Interviewer: The target is ribosomal silencing factor RsfS from a Verrucomicrobiales bacterium, with this sequence: MPNKTPETAPRQLAILCAELADKVKAEDVRVLDVRGVSGVTDYFVLATGNNEPHVRAIWNEIARRTKELHLTTTRNPEGARSGKWVVLDFYDVVVHVLHRDQRTEYDLDALWNDAPTVPLPFIEKATA
The starting design, a minibinder and the first incumbent, reads: SRRRRRRRRRLRRLVKALRKELRELLKFLAEKGAEDITVIAYKVMLRLIKKVTKDQKERQALFKAMMEVYREWKAQQ

Modelled complex:
């Protein structure tokens, strides 16, 4: 197997990012397993903020924790100034924190709607 | 099938065109000293992909091809 990192490390990072987003009340948090369809990353993490300060809170929490784990690739994520769409690129995991308007307009979910989602028990909705 | 083969040829042409468009955009943004180049690149990529095809598998292939260009460009920064 050429140049294979541990399979569970990117998945665990993606789940951690989703958990951190959920901790600060991000909406529509999803982890998409795109290994079979993307070709450029293993996992996408999507999280929605209700307003610009909320988007900032979400990515700040993720950035803070990933910095503690020595996983951050930059001091400030791409898009941090606008507060409407922030990208945290960890190579095997790409995190998108979006204002609701941006989440709806660009609809990244639809692009990958045929990709498996990673189960997130801390977010699971119990309607029954 | 002939229909599938024609679609693959068209897709290859779209891949080449959109890769070129993204390279030119990245060059332009870098020359202007733009901030948030990654987000702008995502916005443009998604708009272009949606404009040129409605087929989800083609959109995924185009996204992959354009992201390769972006990642190569970023590595040189």
């Amino acid at each position: 197997m050429p140049n294979k990192t541990p399979e569970t490390a990117p998945r665990q990072l993606a789940i951690l990012c989703a958990e951190l987003a959920d901790k600060v009340k991000a909406e529509d948090v999803r982890v998409l397993d795109v290994r079979g369809v993307s070709g450029v990353t293993d996992y996408f993490v999507l999280a929605t903020g209700n307003n610009e300060p909320h988007v900032r809170a979400i990515w700040n929490e993720i950035a803070r924790r990933t910095k503690e784990l020595h996983l951050t690739t930059t001091r400030n994520p791409e898009g941090a100034r606008s507060g409407k769409w922030v990208v945290l690129d960890f190579y095997d995991v790409v995190v998108h924190v979006l204002h609701r308007d941006q989440r709806t307009e660009y609809d990244l979910d639809a692009l990958w709607n045929d990709a498996p989602t990673v189960p997130l028990p801390f977010i699971e909705k119990a309607t029954a | 099938s002939r229909r599938r083969r024609r679609r693959r040829r068209r897709l290859r042409r779209l891949v080449k065109a959109l890769r070129k468009e993204l390279r030119e955009l990245l060059k332009f943004l870098a020359e202007k000293g733009a901030e948030d180049i990654t987000v702008i690149a995502y916005k443009v990529m998604l708009r272009l992909i949606k404009k040129v095809t409605k087929d989800q598998k083609e959109r995924q292939a185009l996204f992959k091809a354009m992201m390769e260009v972006y990642r190569e460009w970023k590595a040189q920064q």
Nothing here is measured: the structures are computed, and the effect of each sequence change is inferred from how a structure prediction model scores the interface. The first variant carries E35W, K43F and R71H. What do the old residues touch?

Designer: E35, in a loop of the binder, sits against the target's R81 and forms a salt bridge with it. K43, on helix 2, lies along the target's W85 and Y106. R71, on helix 3, hydrogen-bonds to the backbone of V40 and pairs with the acidic D89. The variant is predicted to be very harmful, so the incumbent stays. The model no longer places the binder with confidence, so there are no new contacts to read. One likely factor is the loss of charge pairing at E35 and R71, though the three changes can't be separated.

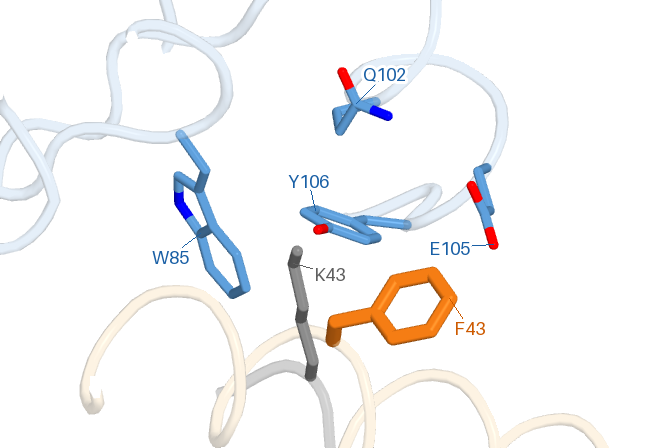
Close-up of K43F, with the old side chain in gray, the new one in orange and the target's W85, Q102, E105 and Y106 in blue. Throughout, dashed lines are the polar contacts of just the one model drawn; the description keeps to bonds found in a majority of the models.

Interviewer: Next, K50T and F63A on the same incumbent. What is at stake?

Designer: K50, on helix 2, hydrogen-bonds to the backbone of the target's Y106. F63, on helix 3, fills a spot against the target's F44, L111 and W112. Predicted affinity falls, and the substitutions are dropped. The pose is again too uncertain to describe. Alanine is much smaller than phenylalanine, so a poorly filled greasy patch is a reasonable suspicion, with K50T as a possible accomplice.

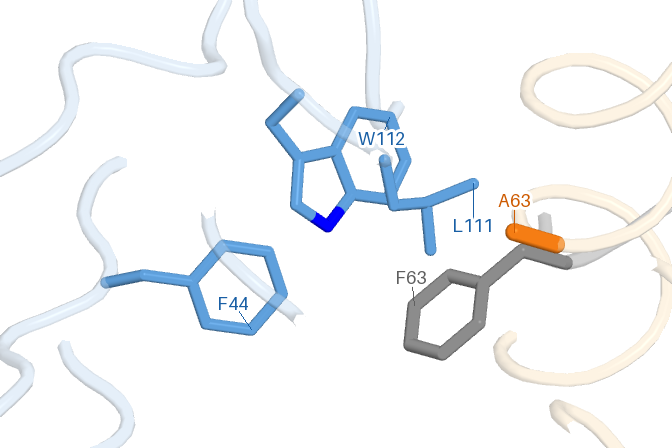
Close-up of F63A beside the target's F44, L111 and W112.

Interviewer: Now T38L on helix 2 and K64L on helix 3.

Designer: T38 rests on the target's E78 and V87, while K64 lies against G39. This variant is predicted to boost binding by a large margin, and it becomes the incumbent. L38 keeps its old neighbors. L64 now reaches the target's S38, V40 and W112, and nearby F63 picks up L108. D36, in the loop, loses its contacts with G79. A nonpolar side chain probably suits V40 and W112 better than a charged lysine, but the two substitutions arrive together.

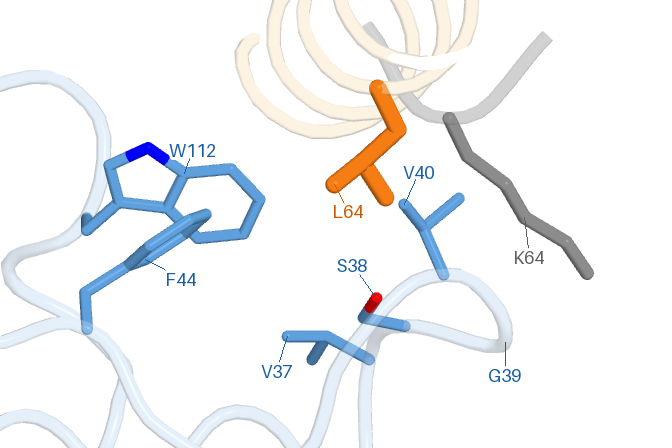
Close-up of K64L near the target's V37, S38, G39, V40, F44 and W112.

Interviewer: On that new incumbent, V39G and R47K, both on helix 2. What do those residues do?

Designer: Little. V39 grazes the target's S82 and W85, and R47 has no steady partner. The pair is predicted to be harmless, with no real change, so the incumbent stays. G39 holds nothing steadily, and K47 just reaches E105. With so little contact at either position beforehand, there was probably little to lose.

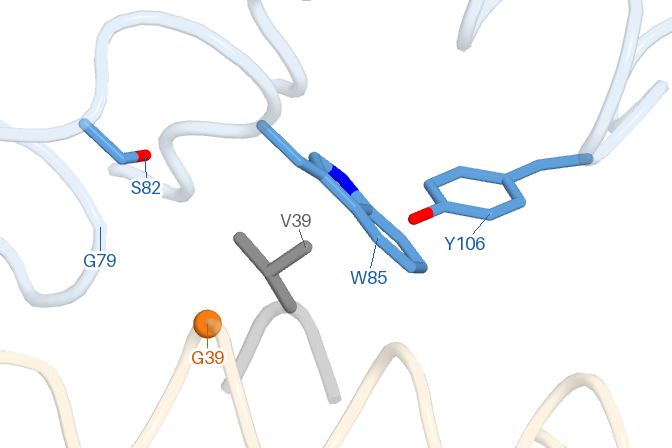
Close-up of V39G near the target's G79, S82, W85 and Y106.

Interviewer: Y42F, K50F and K57R come next. One removes a hydroxyl, one removes a charge, one keeps it.

Designer: Y42 lies on the target's W85, K50 lightly touches E105 and Y106, and K57, on helix 3, forms a salt bridge with D114. The predicted effect is negative, and the incumbent holds. F42 still covers W85 and R57 still pairs with D114. F50 has only a slight touch on L111, and the binder's M67 loses V40 and F44. Swapping lysine for a greasy ring near acidic E105 may be part of the cost, but the variant doesn't isolate it.

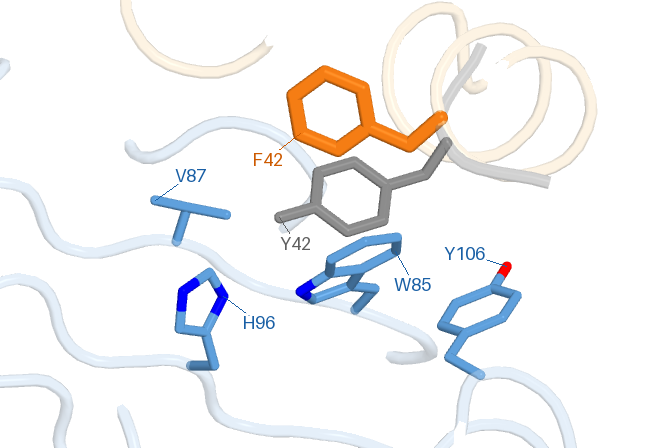
Close-up of Y42F near the target's W85, V87, H96 and Y106.

Interviewer: Then E35R, R59Q and F63N.

Designer: E35 still pairs with the target's R81. R59, on helix 3, only skims L111. F63 is buried among F44, L108, L111 and W112. This variant is predicted to diminish binding, so it isn't kept. R35 now faces R81 with the same charge. Q59 behaves like its predecessor. N63 gains a hydrogen bond to W112 but gives up F44 and L108. Like charges and a smaller, polar residue in a greasy spot are both plausible causes.

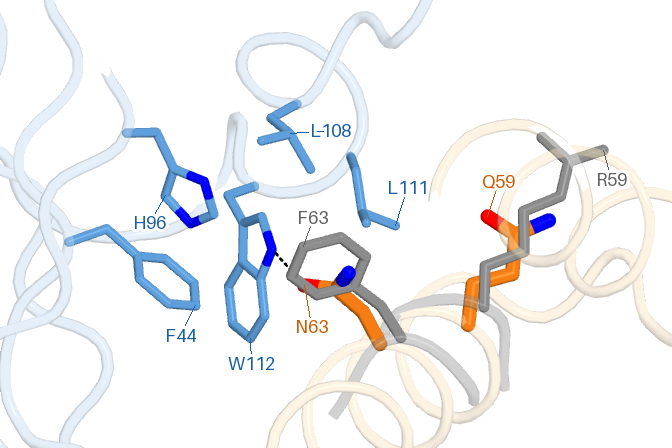
Close-up of F63N and R59Q near the target's F44, H96, L108, L111 and W112.

Interviewer: K43R, Q60E and R71I?

Designer: K43 only brushes the target's E105 and Y106 in this incumbent. Q60, on helix 3, hydrogen-bonds to D114 and to the backbone of L111, and it also covers W112. R71 keeps its D89 salt bridge and its hydrogen bonds to the backbone of V40 and Y91. Predicted affinity falls steeply; the incumbent remains. No trustworthy pose survives. Isoleucine can't pair with D89, and E60 would bring a negative charge near D114, so either could contribute.

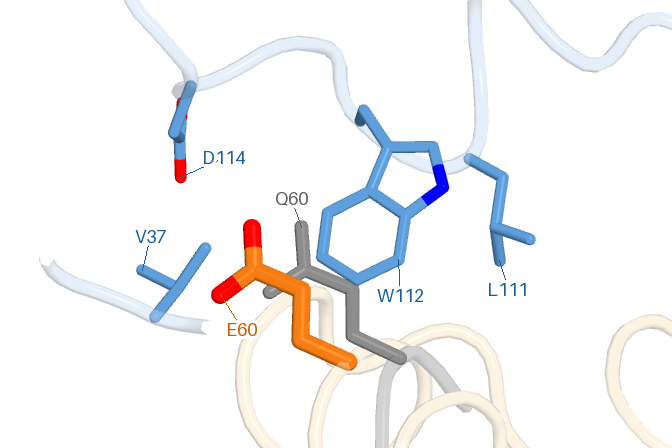
Close-up of Q60E near the target's V37, L111, W112 and D114.

Interviewer: What about D36F, L46I and Q56E?

Designer: D36 makes slight contact with the target's R81 and S82. L46, on helix 2, sits on Y106. Q56, on helix 3, hydrogen-bonds to N113 and to the backbone of A110 and L111. The combination is predicted to be badly harmful and is discarded. Its contacts can't be read with confidence. A glutamate at 56 adds negative charge in the neighborhood of the target's D114, which may hurt, though the other two changes can't be excluded.

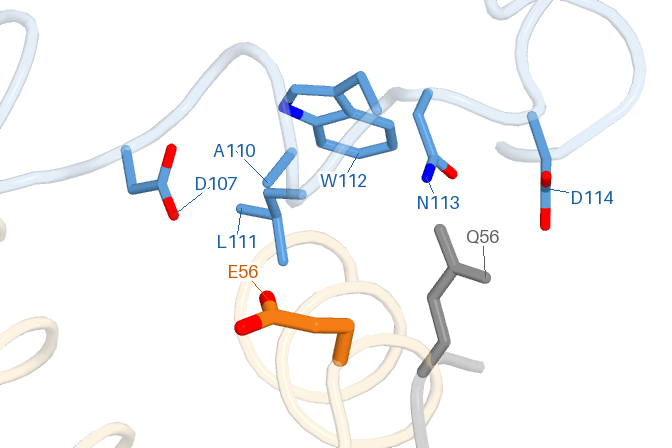
Close-up of Q56E near the target's D107, A110, L111, W112, N113 and D114.

Interviewer: L38F, Y42N and R71E, then. The last one reverses a charge.

Designer: L38 touches the target's E78 and V87, Y42 covers W85, and R71 is paired with D89. The predicted effect is strongly negative, and the incumbent stays put. The model offers no dependable placement. E71 would set acid against acid at D89, the simplest suspect, while N42 also swaps an aromatic ring for a small polar group.

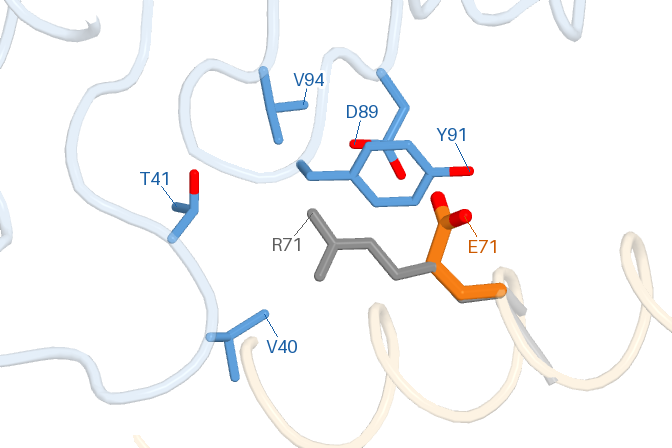
Close-up of R71E, laid onto the earlier design's pose, near the target's V40, T41, D89, Y91 and V94.

Interviewer: Next are D36S, Y42W and Q56I.

Designer: The starting contacts are as before: D36 lightly on R81 and S82, Y42 on W85, and Q56 hydrogen-bonded to N113 and the backbone of A110 and L111. Binding is predicted to weaken severely, so nothing carries forward. Here the pose can be read. W42 stays on W85, S36 just meets S82, and I56 merely grazes A110 and L111. Isoleucine's side chain can't hydrogen-bond, which probably matters at 56.

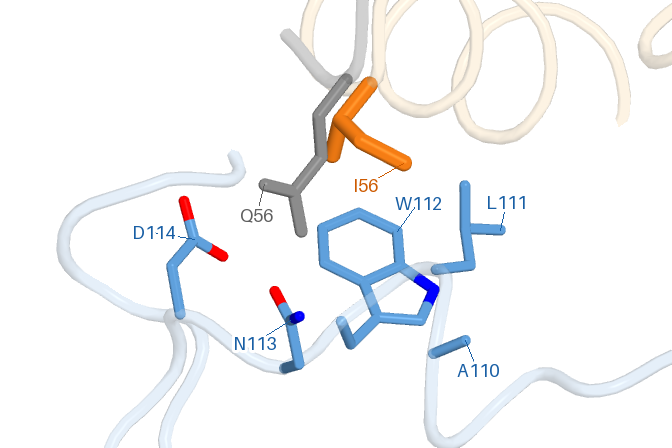
Close-up of Q56I near the target's A110, L111, W112, N113 and D114.

Interviewer: Now Y42R, K43P and Q56N. A proline in a helix sounds risky.

Designer: It often is. Y42 lies on the target's W85, K43 barely meets E105 and Y106, and Q56 has the hydrogen bonds just described. Yet predicted affinity rises, and this variant becomes the incumbent. R42 forms a salt bridge with E78 while covering W85 and V87. P43 sits on Y106. N56 keeps its hydrogen bond to the backbone of L111 but loses those to A110 and N113. The new opposite-charge pair at E78 is the most likely gain; the proline's own effect stays hidden.

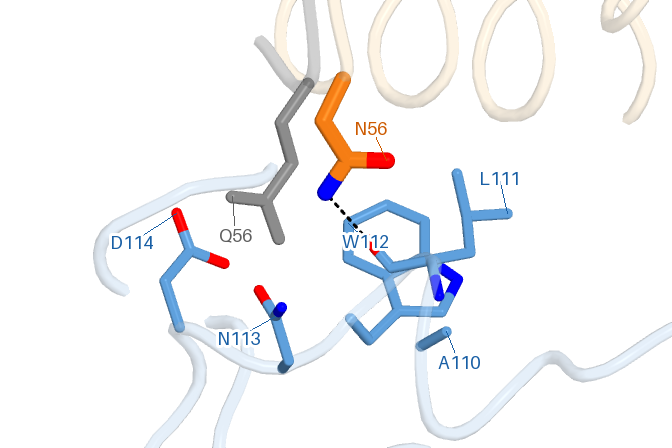
Close-up of Q56N near the target's A110, L111, W112, N113 and D114.

Interviewer: From there, P43M, R47K and F63H.

Designer: P43 rests on the target's Y106, R47 pairs with E105, and F63 fills the space by F44, L108, L111 and W112. The trio is predicted to be helpful and is carried forward. M43 spans W85, Q102 and Y106. K47 keeps the E105 salt bridge and adds Y106. H63 loses L108 but gains a hydrogen bond to W112. A longer, flexible nonpolar side chain at 43 and a ring with polar atoms at 63 both look favorable, without either being proven responsible.

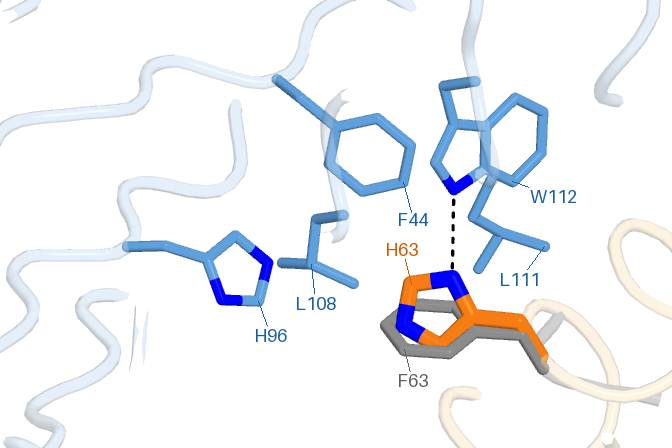
Close-up of F63H near the target's F44, H96, L108, L111 and W112.

Interviewer: R42Y and H63F put the original residues back at two positions. What would they replace?

Designer: R42 has its salt bridge with the target's E78 and its packing on W85 and V87. H63 has its hydrogen bond to W112 amid F44 and L111. The predicted effect is negative, so the incumbent is retained. Y42 still covers W85 and V87, and F63 regains L108, but the E78 salt bridge and the W112 hydrogen bond are gone. Those polar losses likely outweigh the extra greasy contact.

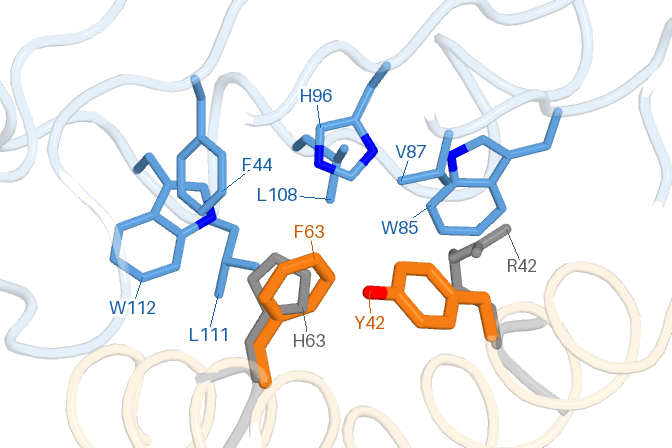
Close-up of H63F and R42Y near the target's F44, W85, V87, H96, L108, L111 and W112.

Interviewer: L46F, L48E and Y70V?

Designer: L46 touches the target's W85 and Y106. L48, also on helix 2, has no steady contact, and Y70, on helix 3, just skims E78. This variant is predicted to boost binding, and it takes over as the incumbent. F46 keeps W85 and Y106 and extends to L108 and L111. E48 still touches nothing, and V70 is as marginal as Y70. The larger aromatic ring at 46 is the clearest explanation at the interface; any contribution from 48 isn't visible in the contacts.

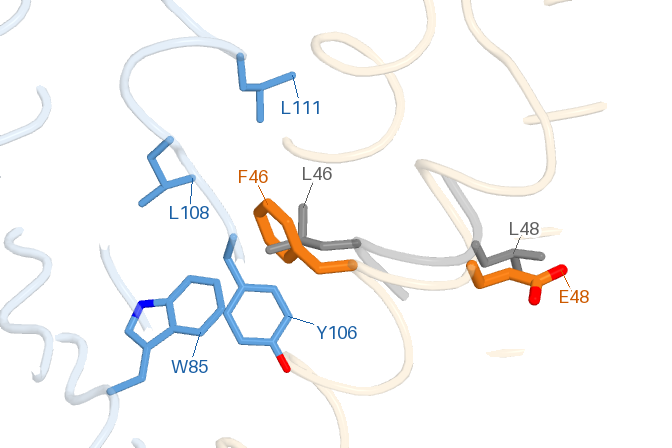
Close-up of L46F and L48E near the target's W85, Y106, L108 and L111.

Interviewer: Three on helix 2 now: L38K, V39A and M43F.

Designer: L38 sits on the target's E78, V39 on G79, S82 and W85, and M43 on K84, W85 and Y106. Together they are predicted to be very harmful, and the incumbent stands. K38 remains by E78, A39 has only faint contact with E78 and G79, and F43 loses K84. Alanine's smaller size may explain the weakened hold at 39, but these modest shifts don't fully account for so large a drop.

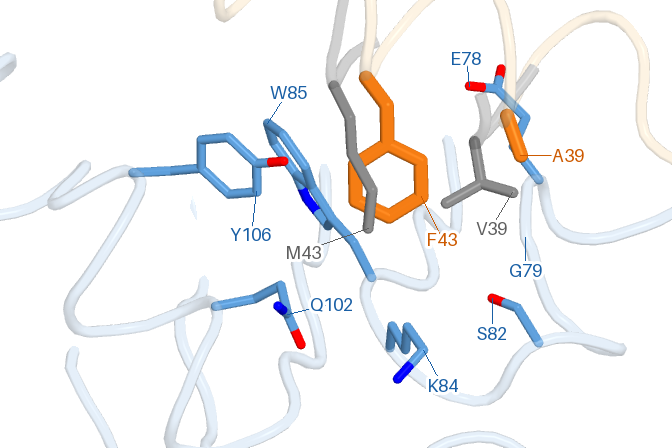
Close-up of M43F and V39A near the target's E78, G79, S82, K84, W85, Q102 and Y106.

Interviewer: Q60Y, R71N and K74H, all on helix 3?

Designer: Q60 hydrogen-bonds to the target's D114 and the backbone of L111. R71 pairs with D89 and packs around V40 and Y91. K74 forms a salt bridge with E78. Predicted affinity drops heavily, and the substitutions are rejected. The placement is too doubtful to interpret. Asparagine has no charge to offer D89, a probable weakness, but the other changes fall at contact points too.

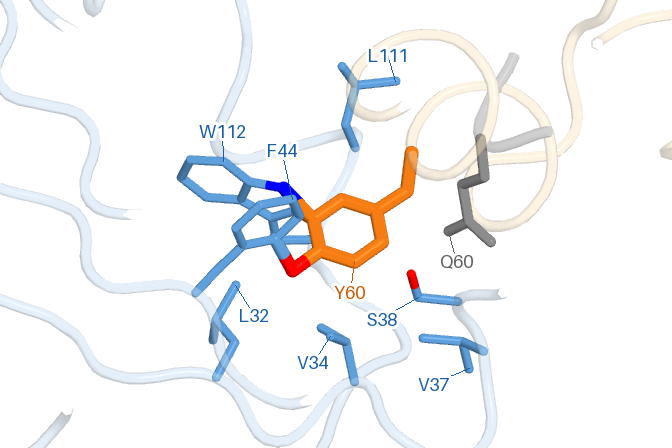
Close-up of Q60Y near the target's L32, V34, V37, S38, F44, L111 and W112.

Interviewer: How about three aromatics: R42F, M43W and H63Y?

Designer: R42 pairs with the target's E78 and hydrogen-bonds to the backbone of E78 and W85. M43 lies across K84, W85 and Y106, and H63 hydrogen-bonds to W112. The set is predicted to diminish binding sharply, leaving the incumbent in place. F42 keeps W85 and V87 but has no charge for E78. W43 holds only Y106, now with a hydrogen bond. Y63 trades its W112 hydrogen bond for one to H96. More aromatic surface evidently doesn't make up for what is lost, perhaps chiefly the E78 pairing.

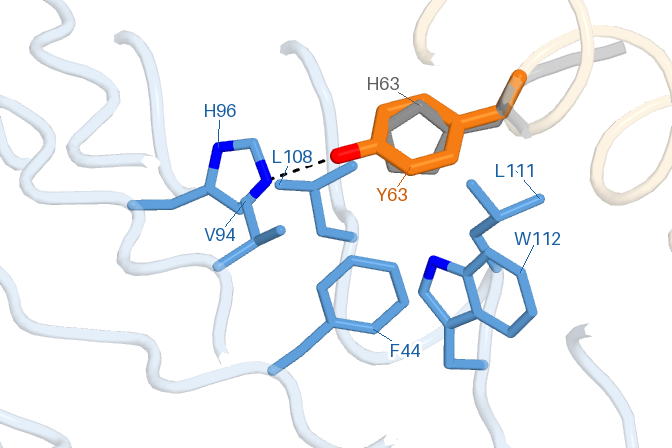
Close-up of H63Y near the target's F44, V94, H96, L108, L111 and W112.

Interviewer: K50V, R59Y and K74Y?

Designer: K50 hydrogen-bonds to the backbone of the target's E105 and Y106, R59 grazes L111, and K74 pairs with E78. The predicted effect is strongly negative, and the incumbent is unchanged. No reliable contacts emerge. Valine's side chain can't hydrogen-bond and tyrosine can't replace lysine's positive charge, so lost polar anchoring is a fair inference.

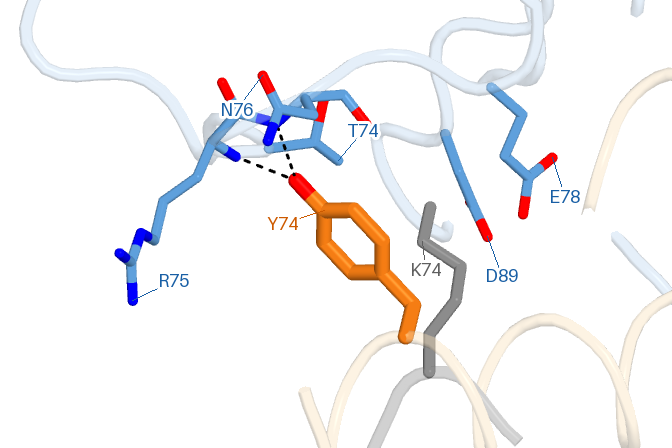
Close-up of K74Y near the target's T74, R75, N76, E78 and D89.

Interviewer: And N56E with R71I?

Designer: N56 hydrogen-bonds to the backbone of the target's L111, and R71 holds D89 along with the backbone of V40 and Y91. Binding is predicted to suffer badly, so the pair is refused. The pose is once more unreliable. Losing the charge that matches D89 is a likely contributor, and the acid at 56 may be another.

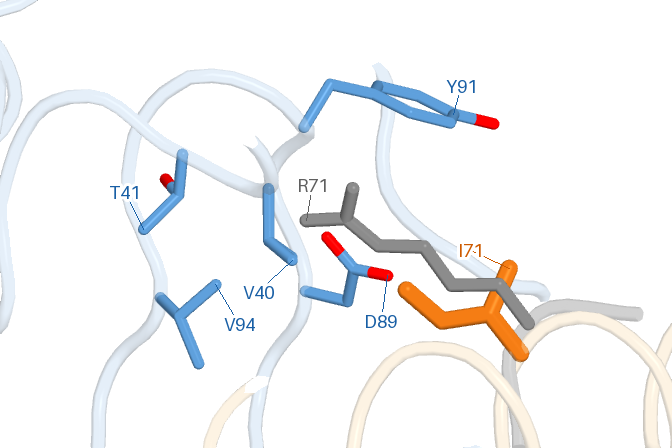
Close-up of R71I near the target's V40, T41, D89, Y91 and V94.

Interviewer: Which design stands as the overall best?

Designer: The one that introduced L46F, L48E and Y70V, on top of the earlier accepted substitutions. Its predicted affinity is far above the starting design's, and its modelled interface is confident. Its sequence is: SRRRRRRRRRLRRLVKALRKELRELLKFLAEKGAEDILVIARMVMFKEIKKVTKDNKERQALHLAMMEVVREWKAQQ

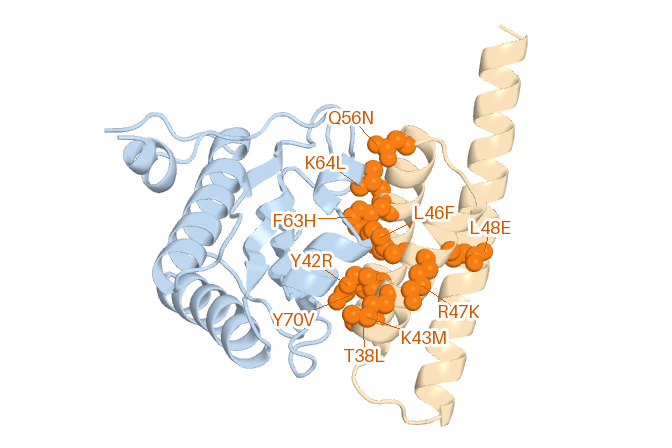
The whole final complex, target in pale blue and binder in pale orange, with side chains that differ from the start shown as orange spheres.

Interviewer: So what does this target want from a binder?

Designer: The predictions favor two helices that combine greasy packing with well-placed charges. On helix 3, keep arginine at 71 for the target's D89: histidine, isoleucine, glutamate and asparagine all appear only in variants predicted to be far worse, though always with other changes. Keep lysine at 74 for E78, and a positive charge at 57 for D114. Position 60 favors glutamine. Position 56 accepts glutamine or asparagine, while glutamate and isoleucine accompany steep losses.

Position 63 wants a ring against F44, L111 and W112. Histidine looks best in company, phenylalanine is workable, and alanine, asparagine and tyrosine come with losses. Leucine at 64 suits V40 and W112.

On helix 2, arginine at 42 can cover W85 and pair with E78. Methionine at 43 and phenylalanine at 46 fit the surface around W85 and Y106, whereas phenylalanine or tryptophan at 43 appears only in failing sets. Lysine at 50 is worth keeping for its backbone hydrogen bonds. Leucine at 38 is a reasonable choice, and valine at 39 is less certain, since glycine there was harmless in an earlier incumbent.

Avoid adding negative charge near D89 or D114, placing positive charge against R81, or trading a salt bridge for aromatic bulk. Because nearly every lesson comes from substitutions made together, the next useful step is to test them singly, and only experiment can show whether any of these designs binds.